# Antibody substitutions against a HicA family toxin

A histidine on a helix of the target, a bacterial type II toxin-antitoxin system HicA family toxin, sits among the hydrophobic side chains of the site studied here. The site continues across strand residues to loops bearing glutamates. The binder is an antibody Fv.

Target sequence: MNTERLLRKIKQGNVNNVALADLHRLLVGLGFDLARVRGSHHVYSHLECREIVNVQEVGGQAKPYQVRQIAHLIDRYNLELEA

Starting Fv: VH: EVQLQESGPSLVKPSQTLSLTCSVTGDILGVFKWSWIRKFPGNKLEYMGYIDYFDLIYYHPSLKSRISITRDTSKNQYYLQLNSVTTEDTATYYCASNMGVVWGAGTTVTVSS VL: DIVLTQSPATLSVTPGDSVSLSCRASQSVRGRLHWYQQKSHESPRLLIKYASELESGIPSRFSGSGSGTDFTLSINSVETEDFGMYFCQQDYRLHQTFGGGTKLEIK

Computed backbone of the complex, before any changes:
């Protein structure tokens, strides 16, 4: 899924059926760095966010509640994609 | 600790494809991005591109039509191909991990007939 | 592209002097500015990440400051092993660029 379409999708509250690879592209585009991988857990950090983001993979998809947490962080910190 | 080493030809003819390999050894558990950077005569650095843990790829716009970065996870090897080279591609080529925490030793490639 | 302008191009100092190297970005990079050292016949080495975060194993005489567009690398009491090239690099968004470098040389 295109990164801009995914961003709109999750900001509208549609957090189901998000492929982990697509979420990774979105997080990188928002300025997150993948800092650690332990089992199914993928830990991201962002220079401007206090919170560390954990994304669990299940069947190639990210868990909906973690996608919702990311959507809230995007709004709270006013994170934007490049151009 | 992780170690990177570049390998490939030191001389390539104009119009040919430059192919380089980055071999990664040691503790790779914290390495999630593999970059190619080159240093021109005159000490100018150019960031060429990367491939990451999820196979997300970035190429510098000036190289996008000629560059390919790929990997073989089973061998811990990362590959650079640069098509249609000219003498302006003469440089020392480096691979680097993450945000350049670890660099390879570099390999000097001369493009000459 | 974001252009990084480093100044001065060459800085001649005596060991023991304290120095500052400048990197100016053509637009804000929001602290995603990193500093590298490259000595003759060596690969670059990361010194400072995210403008001010000292990399593990780097001597505390190195420090970084700045945000947005104006960044400084400081070396408190230069030692003989510090001579060489210094580069800034930004990775804000997807475009990564390097500055032209500052040569630190012995007076």
């Amino acid at each position: 899924m295109n990164t801009e379409r995914l961003l709109r999708k999750i900001k509208q509250g549609n957090v189901n059926n998000v492929a982990l690879a697509d979420l990774h592209r979105l997080l990188v585009g928002l300025g997150f760095d993948l800092a650690r991988v332990r089992g199914s857990h993928h830990v991201y950090s962002h220079l401007e966010c206090r919170e560390i983001v954990n994304v669990q993979e299940v069947g190639g998809q990210a868990k909906p509640y973690q996608v919702r947490q990311i959507a809230h962080l995007i709004d709270r910190y006013n994170l934007e994609l490049e151009a | 600790e992780v170690q990177l080493q570049e390998s490939g030809p030191s001389l390539v003819k104009p119009s040919q494809t430059l192919s380089l390999t980055c071999s990664v050894t040691g503790d790779i558990l914290g390495v999630f991005k593999w970059s190619w950077i080159r240093k021109f005569p005159g000490n100018k650095l150019e960031y060429m591109g990367y491939i990451d843990y999820f196979d997300l790829i970035y190429y510098h716009p000036s190289l996008k039509s000629r560059i390919s970065i790929t990997r073989d996870t089973s061998k811990n090897q990362y590959y650079l191909q640069l098509n249609s080279v000219t003498t302006e591609d003469t440089a020392t080529y480096y691979c680097a991990s993450n945000m350049g925490v670890v660099w390879g030793a570099g390999t000097t490639v001369t493009v000459s007939s | 592209d974001i252009v990084l302008t480093q100044s001065p191009a060459t800085l001649s100092v005596t060991p023991g002097d304290s120095v500052s190297l400048s990197c100016r970005a053509s637009q804000s990079v929001r602290g995603r500015l990193h500093w590298y050292q490259q000595k003759s016949h060596e690969s670059p080495r990361l010194l400072i990440k995210y403008a001010s975060e000292l990399e593990s194993g780097i001597p505390s005489r190195f420090s970084g400051s700045g945000s947005g567009t104006d960044f400084t690398l400081s070396i408190n009491s230069v030692e003989t092993e510090d001579f060489g090239m210094y580069f800034c690099q930004q990775d804000y968004r997807l475009h990564q660029t390097f500055g032209g470098g500052t040569k630190l040389e012995i007076k």

The structures and binding effects described here are all computed predictions, with no experimental measurement behind them. Antibody residues carry H: or L: for the heavy or light chain and are numbered sequentially along each; target residues have no prefix. Each trial modifies the baseline, the best design so far.

Trial 1. H:F32L replaces a CDR-H1 phenylalanine that lies against the strand residues L34, A35, R36 and V37. The substitution is predicted to strengthen binding and joins the baseline. Leucine gives up A35 but keeps the rest, suggesting that a compact, branched side chain fits this surface better than a ring.

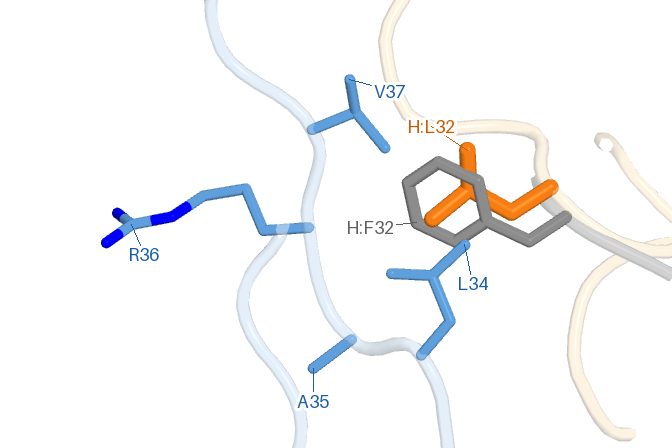
H:F32L beside L34, A35, R36 and V37, with the old side chain gray, the new one orange and target residues blue. Dashes in these pictures mark polar contacts in a single prediction; the text follows the consensus of the predictions, so the two can differ.

Trial 2. L:Y50P/L:R93K changes a CDR-L2 tyrosine that hydrogen-bonds to D33 and touches L47, and a CDR-L3 arginine that grazes E82 and A83. Predicted binding is unchanged, so the baseline stays. Proline keeps only L47, while the lysine and L:L94 settle against E82. The lost hydrogen bond may matter little, or these gains may offset it.

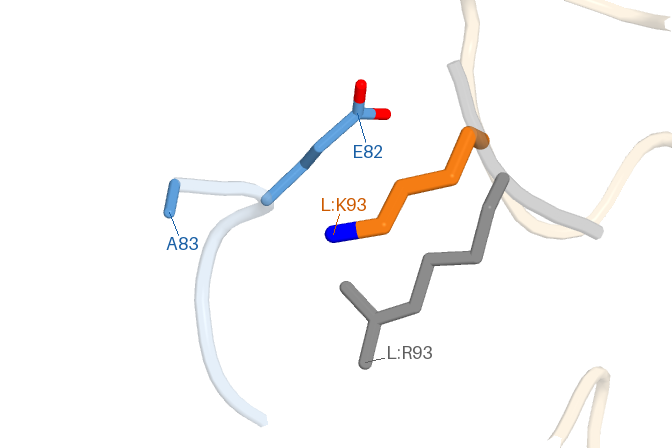
L:R93K with target residues E82 and A83.

Trial 3. L:R32Y removes the CDR-L1 arginine that forms a salt bridge with D33. The variant ranks lower and is dropped. Tyrosine hydrogen-bonds to the backbone of G31 and L47 and rests on L47, and other light-chain residues gain contacts. Apparently these cannot replace a positive charge facing the aspartate.

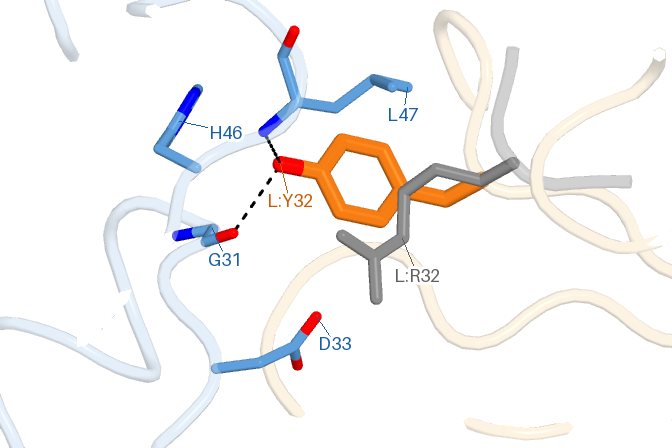
L:R32Y among G31, D33, H46 and L47.

Trial 4. H:L32W exchanges the leucine on L34, R36 and V37 for tryptophan. Predicted binding is sharply reduced, and leucine stays. Tryptophan reaches A35 and hydrogen-bonds to the L34 backbone, but H:Y53 and H:F54 both lose L34, and L:D91 comes near the like-charged D33. The bulky ring probably gains its contacts by disturbing the fit around it.

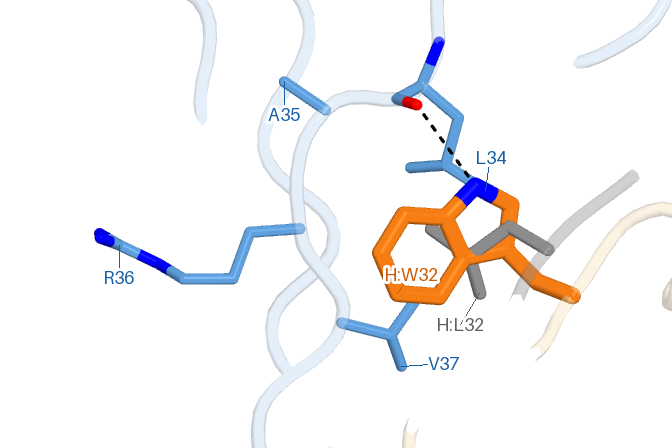
H:L32W beside L34, A35, R36 and V37.

Trial 5. L:V29I/L:Y92H/L:L94F alters a valine and a leucine with no steady target contact, and a tyrosine that brushes E82. The combination comes out ahead in the prediction and becomes the baseline. Histidine hydrogen-bonds to E82, phenylalanine covers V28 and G29, and L:R93 gains L30 and G31; isoleucine makes no lasting contact. Glycine leaves room for a ring to lie close to the helix, which may help, although the credit cannot be divided.

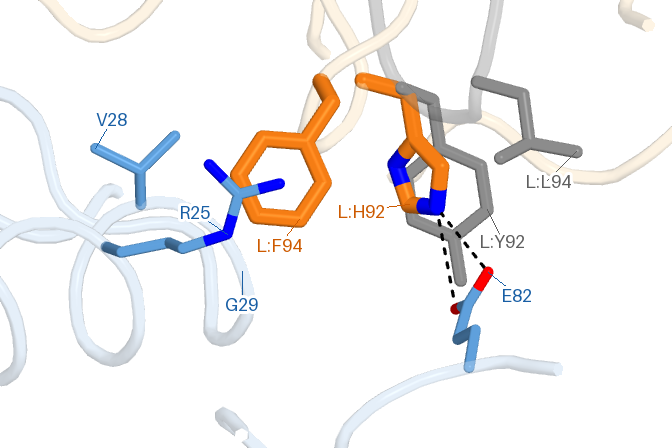
L:L94F and L:Y92H near V28, G29 and E82, with the old binder laid onto the new pose.

Trial 6. H:K33L/H:F54L replaces a lysine with no steady target contact and a CDR-H2 phenylalanine nestled against L20, H24, L34 and H42. This pair is predicted to weaken binding and is discarded. H:L54 loses L34, and H:L33 stays off the target. Either looser packing or an indirect effect of removing the lysine could be responsible.

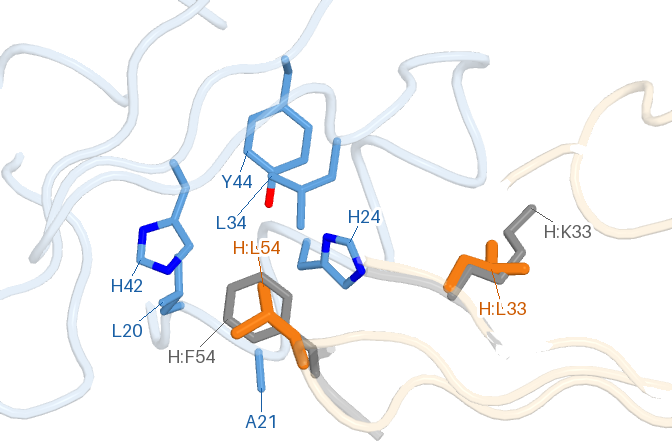
H:F54L, from H:K33L/H:F54L, among L20, H24, L34 and H42.

Trial 7. H:Y58V/L:R30K changes a tyrosine with no persistent target contact and the arginine that pairs with E48. Predicted binding is improved, and both substitutions are carried forward. Lysine preserves the salt bridge, and valine stays off the target. At E82, L:H95 takes over hydrogen bonding from L:H92, and L:R93 gains contact. These shifts do not clearly explain the improvement.

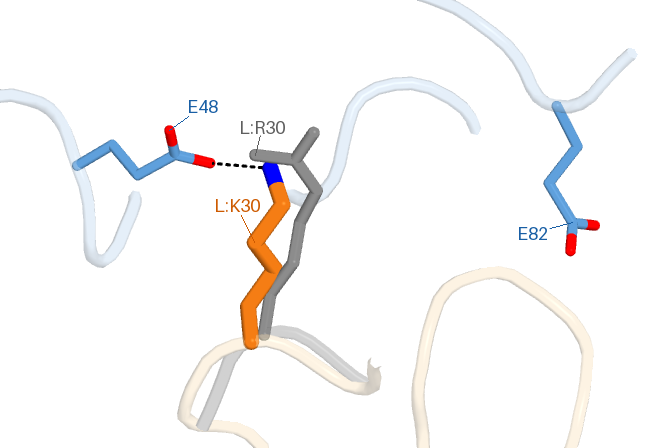
L:R30K with target residues E48 and E82.

Trial 8. H:L32E/H:Y50F/H:Y53F alters the leucine on L34, R36 and V37, a tyrosine skimming V28, and another lying on L34 and V37. The variant ranks far lower and is set aside. Glutamate retains only L34, H:F50 makes no steady contact, and H:F53 keeps the tyrosine's partners. The E82 hydrogen bond passes back to L:H92. Placing a charge on a largely nonpolar patch is a plausible cause, even with R36 nearby, but is not tested alone.

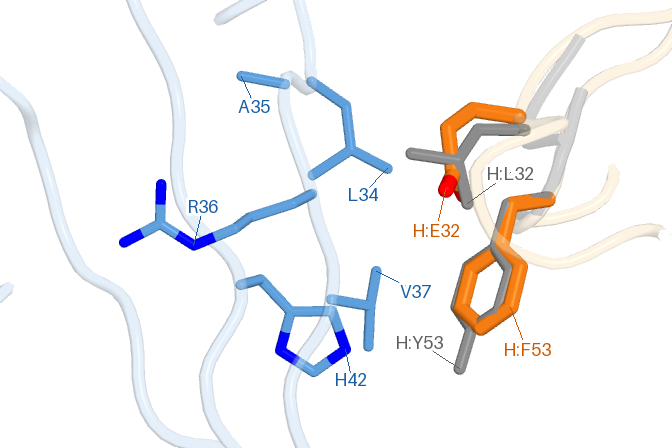
H:L32E and H:Y53F near L34, R36 and V37.

Trial 9. H:L32Y/H:Y50N/L:G31S changes the same leucine on the strand, the tyrosine skimming V28, and a glycine in faint contact with L47. It falls far behind in the prediction, leaving the baseline in place. H:Y32 adds A35 and a hydrogen bond to the V37 backbone, asparagine loses V28, and serine still only grazes L47. L:H95 loses its bond to E82. A large ring may again fit poorly at H:32, though this trial and the previous one also share the loss of H:Y50.

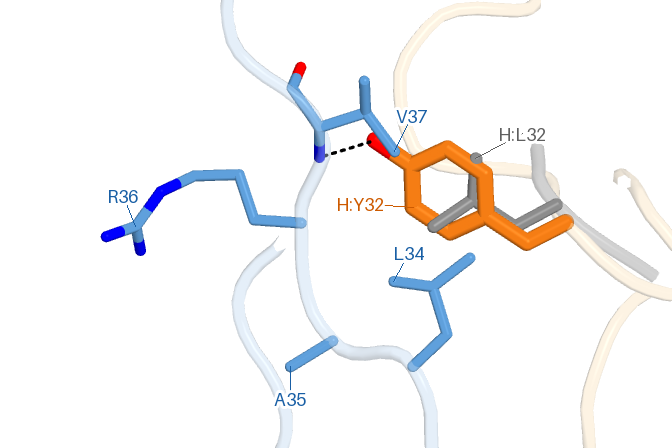
H:L32Y beside L34, A35, R36 and V37.

Trial 10. L:H92R replaces a histidine that now only brushes E82. The substitution is predicted to weaken binding and is not kept. Arginine forms a salt bridge with E82, but neighboring L:R93 loses L30 and its hydrogen bonds to the G29 and E80 backbones. The new ion pair seems to cost more in displaced contacts than it returns.

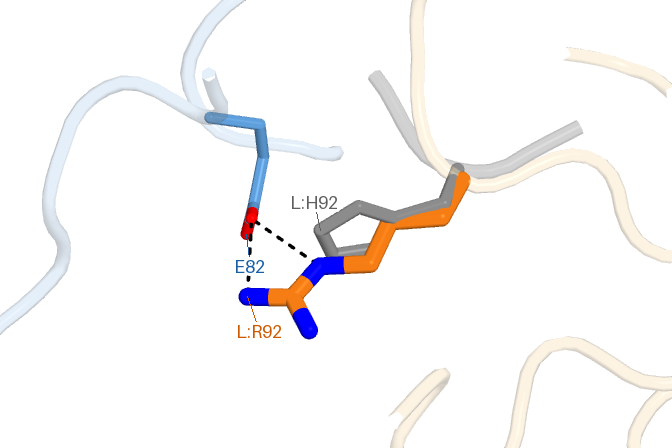
L:H92R with target residue E82.

Trial 11. L:R93T/L:F94K removes the arginine that bonds to the G29 and E80 backbones and lies against G29, L30 and E82, along with the ring covering V28 and G29. The pair ranks lower and is dropped. Both new residues merely graze E82, and L:H95 loses its hydrogen bond there. Threonine is probably too short to span the arginine's partners, while lysine offers the helix no flat, nonpolar face.

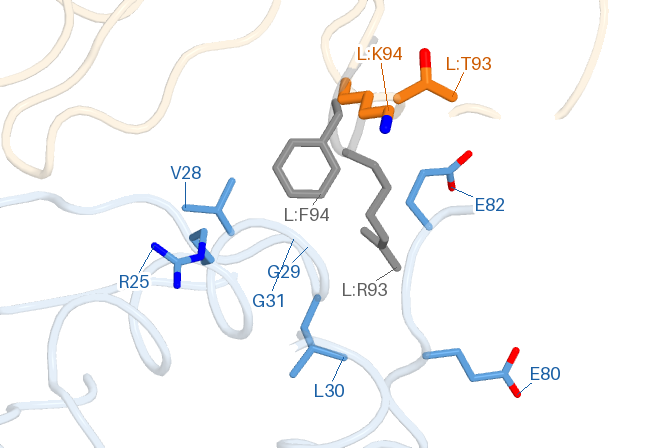
L:R93T and L:F94K near V28, G29, L30, E80 and E82.

Trial 12. H:F54L, now alone, replaces the ring against L20, H24, L34 and H42. The variant ranks about level with the baseline, which is retained. Leucine reaches all the same residues, although H:Y53 loses L34. Aromaticity therefore seems optional here, and the setback in trial 6 more likely came from H:K33L or from the pairing.

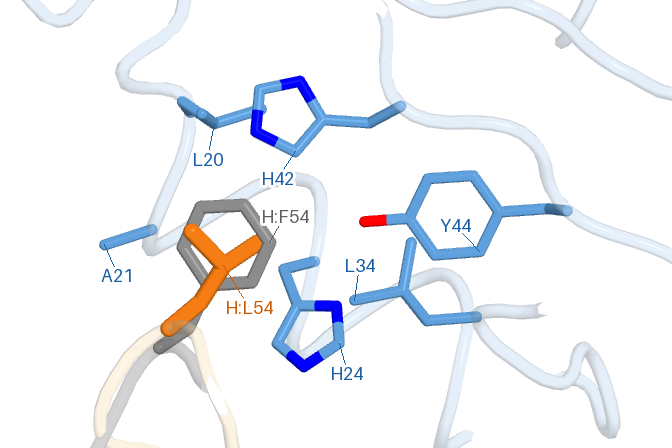
H:F54L among L20, H24, L34 and H42.

Trial 13. L:F94M exchanges the phenylalanine on V28 and G29 for methionine. Predicted binding is reduced, so phenylalanine stays. Methionine only skims V28, L:R93 no longer lies against G29, and L:H95 loses its bond to E82. Hydrophobicity alone appears insufficient: the rigid ring may both cover the helix and steady its neighbors.

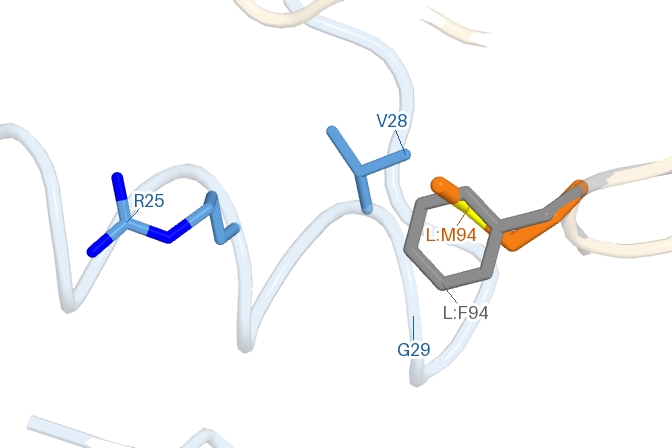
L:F94M beside R25, V28 and G29.

Trial 14. H:F54L/L:D91S/L:F94L changes the ring against L20, H24, L34 and H42, an aspartate with no steady target contact, and the ring on V28 and G29. It is predicted to weaken binding greatly and is discarded. L:L94 touches V28 and bonds to E82 through its backbone, but both it and L:R93 lose G29. H:L54 and H:Y53 lose L34, and serine stays off the target. Since H:F54L alone was neutral, the light-chain substitutions are the likelier cause, separately or in combination.

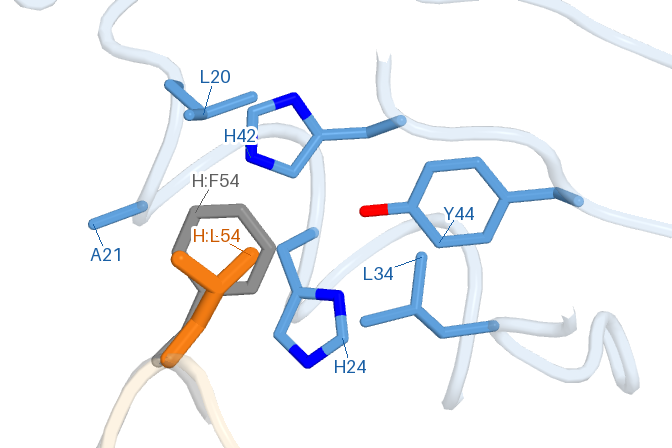
H:F54L, from H:F54L/L:D91S/L:F94L, near L20, H24, L34 and H42.

Trial 15. H:D52N/H:L56T/L:R93I alters the aspartate hydrogen-bonded to H24, the leucine lying along H24, R25 and V28, and the arginine bonded to the G29 and E80 backbones. The variant ranks far lower and is not adopted. The prediction yields no reliable arrangement of the complex, so new contacts cannot be described. Disturbing both chains' hold on the helix at once may be the reason.

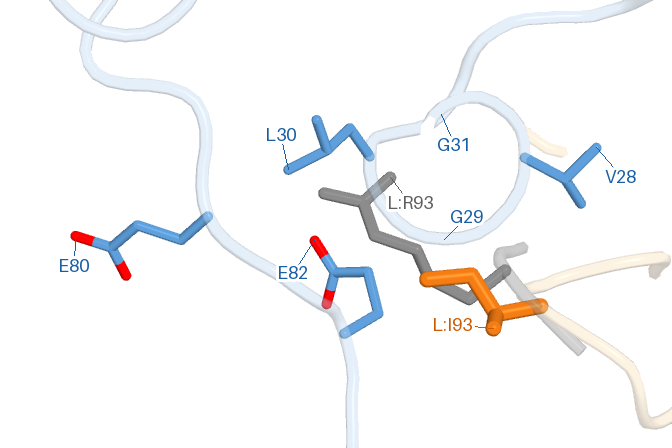
L:R93I near G29, L30, E80 and E82.

Trial 16. H:Y53R/L:G31T/L:R32L replaces the tyrosine on L34 and V37, the glycine grazing L47, and the arginine that pairs with D33 and bonds to the target's G31 backbone. Predicted binding is greatly reduced, and the baseline stands. H:R53 keeps the tyrosine's partners, threonine scarcely meets L47, and L:L32 contacts only L47. H:L56 loses H24 and R25, while L:R93 gains a salt bridge with E82. Losing the D33 salt bridge probably contributes, as in trial 3, and so may a charge on nonpolar L34 and V37.

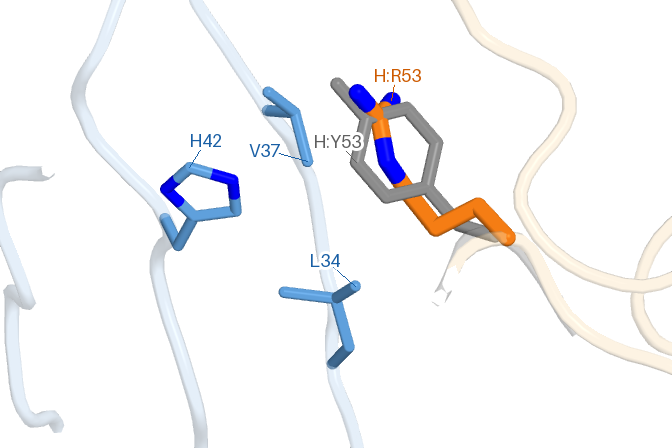
H:Y53R beside L34, V37 and H42.

The best design is the baseline from trial 7, carrying H:F32L/H:Y58V/L:V29I/L:R30K/L:Y92H/L:L94F. It ranks far higher than the starting Fv, and its interface is predicted with confidence.

Final Fv: VH: EVQLQESGPSLVKPSQTLSLTCSVTGDILGVLKWSWIRKFPGNKLEYMGYIDYFDLIVYHPSLKSRISITRDTSKNQYYLQLNSVTTEDTATYYCASNMGVVWGAGTTVTVSS VL: DIVLTQSPATLSVTPGDSVSLSCRASQSIKGRLHWYQQKSHESPRLLIKYASELESGIPSRFSGSGSGTDFTLSINSVETEDFGMYFCQQDHRFHQTFGGGTKLEIK

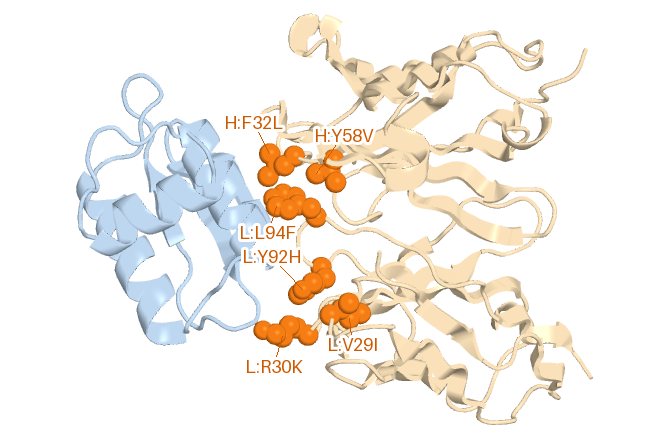
The final complex, with the target pale blue, the binder pale orange and side chains that differ from the start as orange spheres.

Against this target, the predictions favor well-fitted hydrophobic side chains from the heavy chain. Leucine is the best residue tried at H:32, on L34, R36 and V37, with H:Y53 alongside, and either phenylalanine or leucine serves at H:54. H:D52 hydrogen-bonds to H24 and H:L56 lies along the helix, although neither was varied alone.

From the light chain, they favor arginine at L:32 for D33, a positive residue at L:30 for E48, and phenylalanine at L:94 over V28 and G29. The best design also uses the long L:R93 to reach the G29 and E80 backbones, L:H95 to engage E82, and L:Y50, which may be replaceable, against D33 and L47.

The predictions discourage tryptophan at H:32 and, less certainly, tyrosine or glutamate there. They also discourage an uncharged residue at L:32, arginine at L:92 and a flexible side chain at L:94. An added hydrogen bond or salt bridge is a poor trade when it dislodges the contacts around it.